# Interface mutations in a minibinder against a UPF0102 protein

The starting design is a 65-residue, three-helix minibinder against the UPF0102 protein SAMN05518846_102104 from Bacillales. Its first helix lies along a target helix and the neighbouring strands and loop. All structures and outcomes here are computational predictions, not laboratory measurements.

Target sequence: MSQQRRALGQAGEQAAEIFLRQKGYKILGRNVRTRRGEIDLIASIGETLVFVEVRTRSSGRHGTAAESITWRKQQKLRELAMDYLQSSAGFVPAFRFDVIAIQGQGMSGIDMEASIEHIEHAF

Starting binder: PSEEILILARIIVSFMRNEPNLSAREKFEKFKEIIEAPDSLEDEDKRALLRAMLELLIEDEERRR

On binder helix 1, I7, L8, I11, I12 and F15 meet a largely nonpolar surface that includes target A7, A11, A15, I18, F19, I102 and I116. Helix 2 covers target I18, R21 and Q22, and the following loop reaches target R30.

## Trial 1: S14->V and F31->H

Binder S14 hydrogen-bonds to the backbone of target A114, while F31 rests on target I18 and Q22. Once both are mutated, the design becomes a far weaker binder in the prediction. No reliable pose emerges; a lost hydroxyl or poorer nonpolar packing could be responsible.

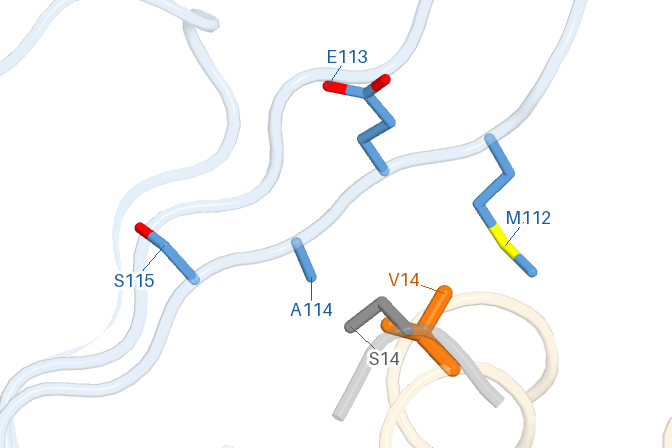
S14->V, with the old side chain gray, the new one orange, and target M112, E113, A114 and S115 blue. Dashes in these pictures mark polar contacts in a single prediction; the text goes by what most predictions agree on, which may be fewer bonds.

## Trial 2: I11->S and D60->M

Binder I11 contacts target A11, A15 and I102, whereas D60 has no steady partner. The variant is predicted to be strongly affinity-lowering. Its placement is uncertain, plausibly because serine leaves a nonpolar site unfilled.

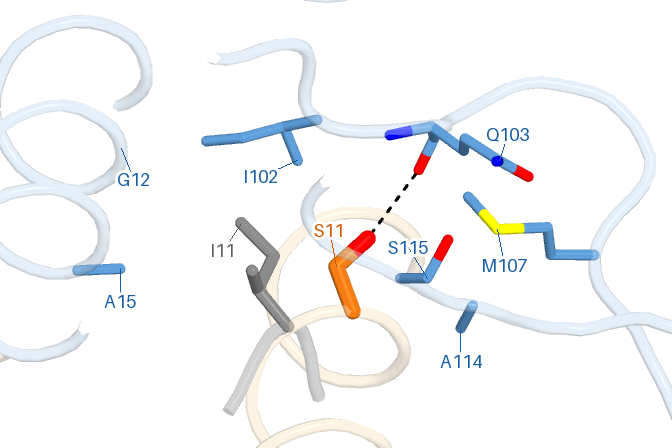
I11->S beside target A15, I102 and A114.

## Trial 3: L8->F and R10->Y

Binder L8 lies against target A11, Q14 and A15; R10 hydrogen-bonds to the target G109 backbone and touches I110 and D111. In modelled binding, the pair falls far below the reference, the best design so far. With no dependable pose, crowding by the aromatic rings remains conjecture.

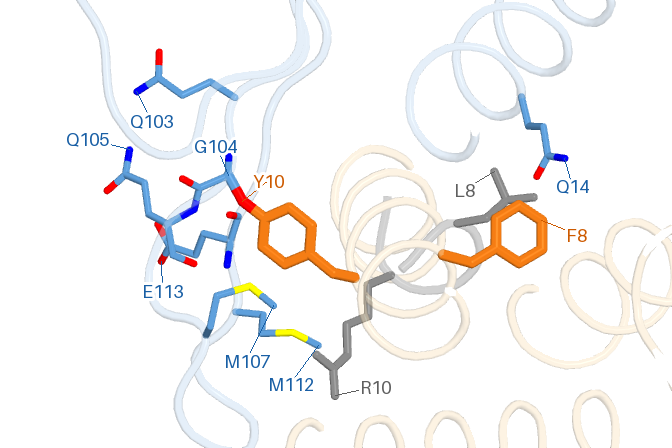
R10->Y and L8->F with target Q14, M107 and M112.

## Trial 4: I11->V and I35->L

Binder I11 sits among target A11, A15 and I102, and I35 grazes target I18. With these mutations, the modelled complex seems much more loosely bound. No clear arrangement is found, but the shorter valine may underfill its site.

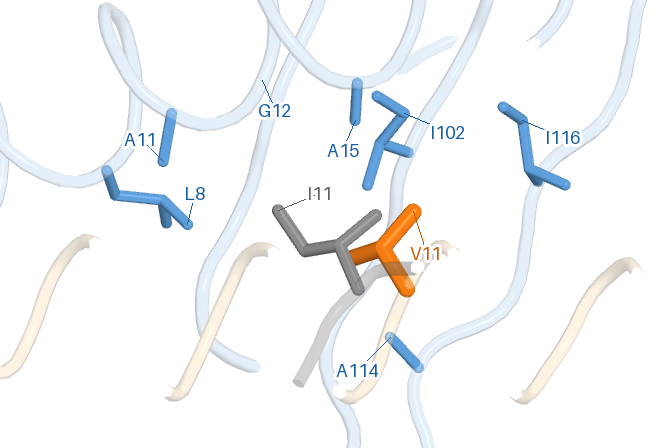
I11->V among target A11, A15, I102 and I116.

## Trial 5: P1->M and I7->E

Binder P1 makes no lasting contact, while I7 covers target A7, L8 and A11. The mutations greatly weaken predicted affinity. The binder has no settled position, perhaps because burying a charge on this nonpolar patch is costly.

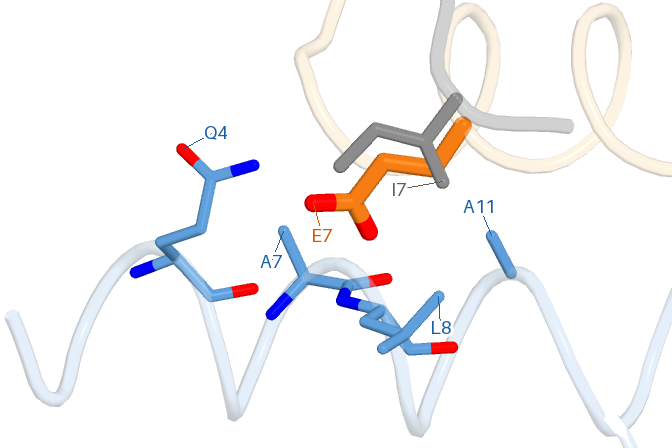
I7->E, laid onto the earlier design's pose, near target A7, L8 and A11.

## Trial 6: F15->L and S40->H

Binder F15 touches target F19 and I116, and S40 touches target R30. Introduced into the reference, the mutations produce a loss in computed binding. Both positions keep their partners, binder E4 gains a hydrogen bond to target Q14, and binder R10 leaves target I110. These shifts do not clearly explain the loss.

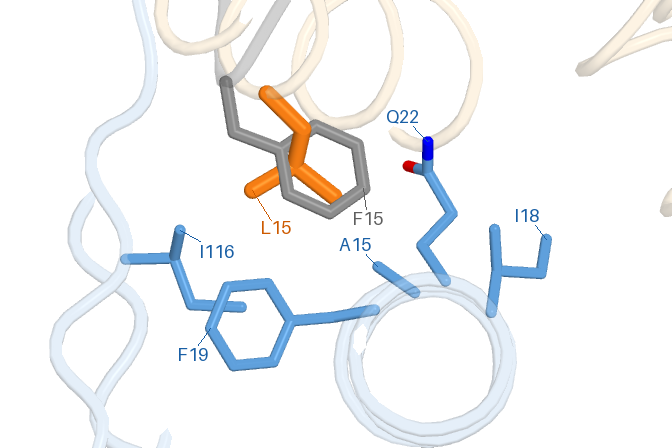
F15->L beside target A15, F19 and I116.

## Trial 7: F15->M

Binder F15, against target F19 and I116, now changes alone. Once methionine is introduced, the design is predicted to bind more tightly, and it becomes the reference. M15 keeps both partners and adds target A15, although binder L8 and R10 lose target A11 and I110, respectively. A flexible, unbranched chain probably fits here better than a ring.

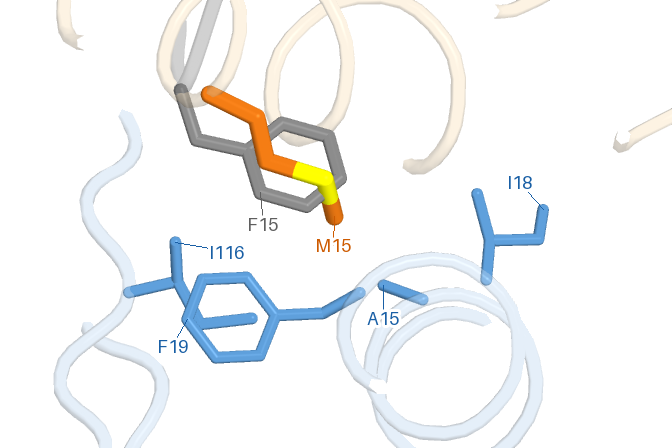
F15->M with target A15, I18, F19 and I116.

## Trial 8: I11->M and F31->T

Binder I11 now contacts target A11, A15, I102, A114 and I116, while F31 covers target I18 and Q22. The variant is computed to be sharply affinity-lowering. M11 trades target I102 and I116 for G12 and M112, T31 has no stable contact, and binder M15 loses target A15 and F19. Either mutation could be disturbing the central packing.

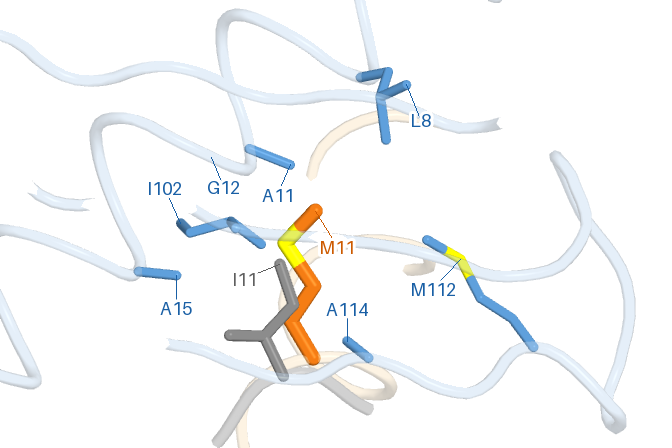
I11->M among target G12, A15, I102 and M112.

## Trial 9: S14->N and M15->F

Binder S14 now only brushes target A114, S115 and I116; M15 meets target A15, F19 and I116. The pair underperforms the reference in predicted binding. N14 hydrogen-bonds to the target A114 backbone, F15 exchanges target A15 for I18 and Q22, and binder I11 loses target I102. Reversing trial 7 may suffice to explain the result.

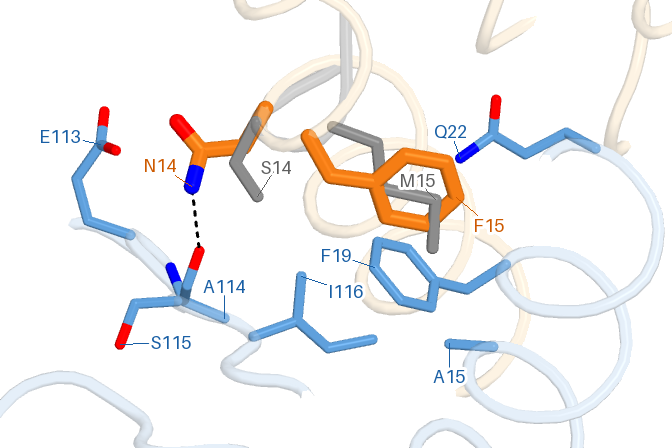
M15->F and S14->N near target F19, Q22, A114 and I116.

## Trial 10: E4->D and I34->S

Binder E4 touches target Q10 and A11, and I34 spans target I18, R21 and Q22. With both shortened, the computed complex seems more loosely bound. D4 shifts to target A7, S34 hydrogen-bonds to target Q22 but loses I18, and binder S40 leaves target R30. The new bond may not repay the lost packing.

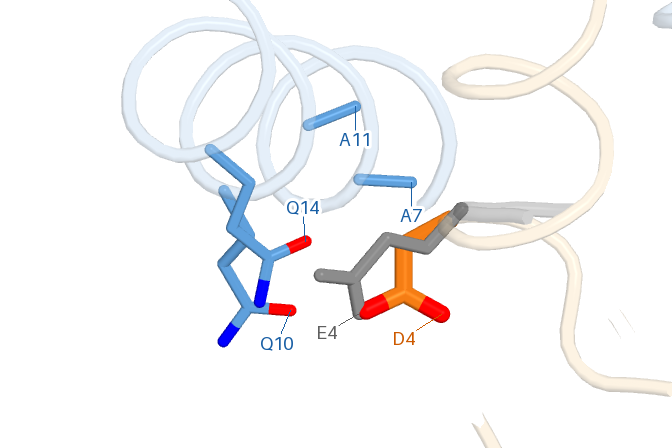
E4->D beside target A7, Q10 and A11.

## Trial 11: E3->L

Binder E3 rests on target A7. The mutation leaves predicted affinity about as it is and is not retained. L3 adds target Q4, and binder L8 regains target A11, but these contacts apparently contribute little.

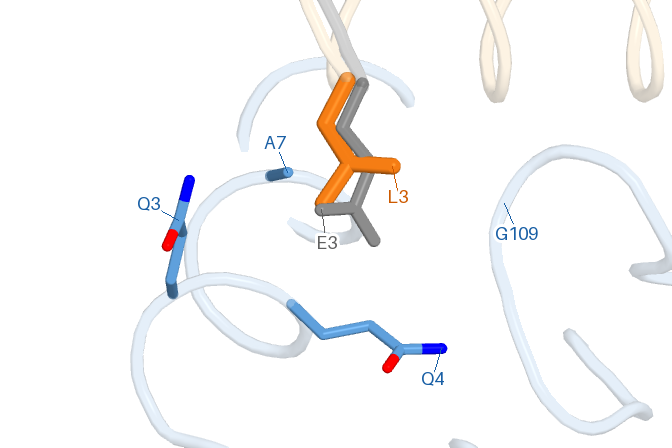
E3->L near target Q3, Q4, A7 and G109.

## Trial 12: E3->L and S14->A

Binder E3 again starts on target A7, with S14 skimming target A114 through I116. Together the mutations produce a gain in modelled binding, and both are carried forward. L3 reaches target Q4 and A7, and A14 settles against target A114; binder I11 loses that partner, while R10 gains target D111. Since E3->L alone is neutral, alanine likely supplies the gain, by itself or with L3, perhaps by fitting closely against the strand.

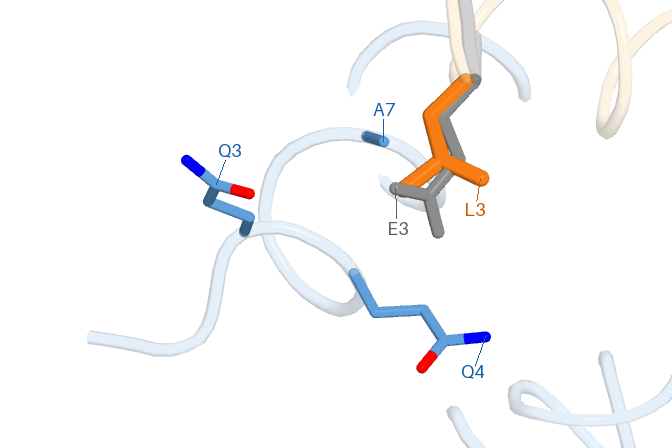
E3->L beside target Q3, Q4 and A7.

## Trial 13: I7->D and R17->L

Binder I7 contacts target A7, L8, A11 and M112, while R17 grazes target E113 and A114. Once both change, the design becomes a much weaker binder by prediction. The pose differs: D7 hydrogen-bonds to target S59 and touches S58 and G104, and L17 has no steady partner. As in trial 5, an acid seems ill suited to the original nonpolar patch.

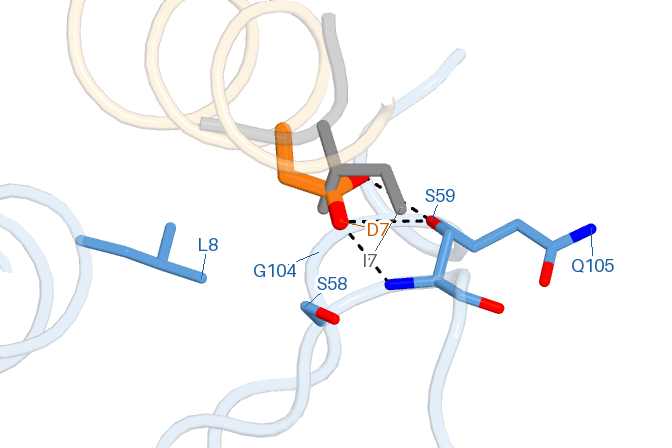
I7->D, with the old binder laid onto the variant's pose, near target S58, S59 and G104.

## Trial 14: E4->R and P38->A

Binder E4 lies against target A7 and Q10, and loop residue P38 just reaches target R21. The variant is predicted to be affinity-enhancing and becomes the reference. R4 contacts target Q10 and A11 and hydrogen-bonds to Q14, while A38 brushes target E17. Binder S40 switches its hydrogen bond from target Q14 to E17, although binder D39 also brings a like charge near E17. Arginine's reach, a more adaptable loop, or both may help.

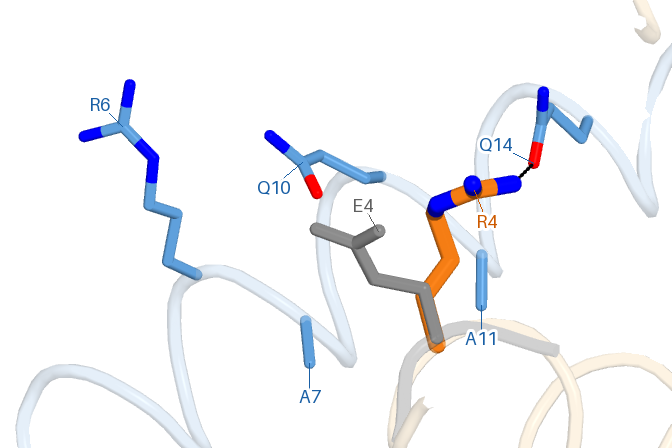
E4->R with target Q10, A11 and Q14.

## Trial 15: I11->L

Binder I11 meets target A15, I102, A114 and I116. The variant roughly matches the reference in predicted binding, and isoleucine stays. L11 keeps all these partners except I116, suggesting that the site tolerates a branched chain of equal size.

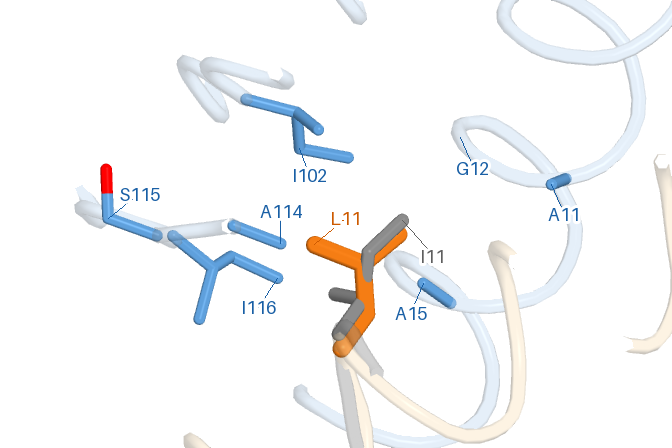
I11->L among target A15, I102, A114 and I116.

## Trial 16: L8->A and I35->L

Binder L8 covers target Q14 and A15, and I35 lightly touches target I18. With these mutations, the modelled complex seems far more loosely bound. No trustworthy pose results. Lost leucine packing is a plausible cause, but I35->L also appears in trial 4 and could contribute to both losses.

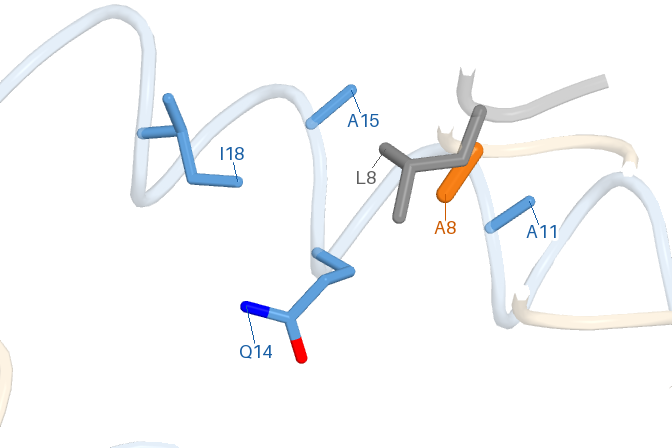
L8->A beside target A11, Q14, A15 and I18.

## The resulting design

The best design carries E3->L, E4->R, S14->A, F15->M and P38->A. Its predicted binding is far better than that of the start, and its interface is modelled with confidence.

Final binder: PSLRILILARIIVAMMRNEPNLSAREKFEKFKEIIEAADSLEDEDKRALLRAMLELLIEDEERRR

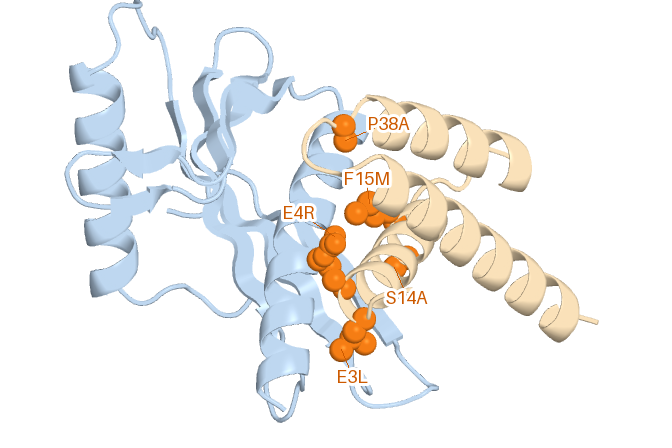
The final complex, with the target pale blue, the binder pale orange, and side chains that differ from the start as orange spheres.

The predictions favor a nonpolar face on binder helix 1: isoleucine at 7, leucine at 8, isoleucine or leucine at 11, and methionine at 15, covering target A7, A11, A15, F19, I102 and I116. A small alanine suits binder position 14, and F31 and I34 extend the packing over target I18 and Q22. Polar contacts border this core: binder R4 hydrogen-bonds to target Q14, R10 to the target backbone at I110 and M112, and S40 to target E17, while binder D39 forms a salt bridge with target R30.

The predictions disfavor acids at binder position 7, alanine or phenylalanine at 8, serine, valine or methionine at 11, and polar replacements at 31 and 34. Each of these comes paired with another mutation, so their individual costs remain inferences.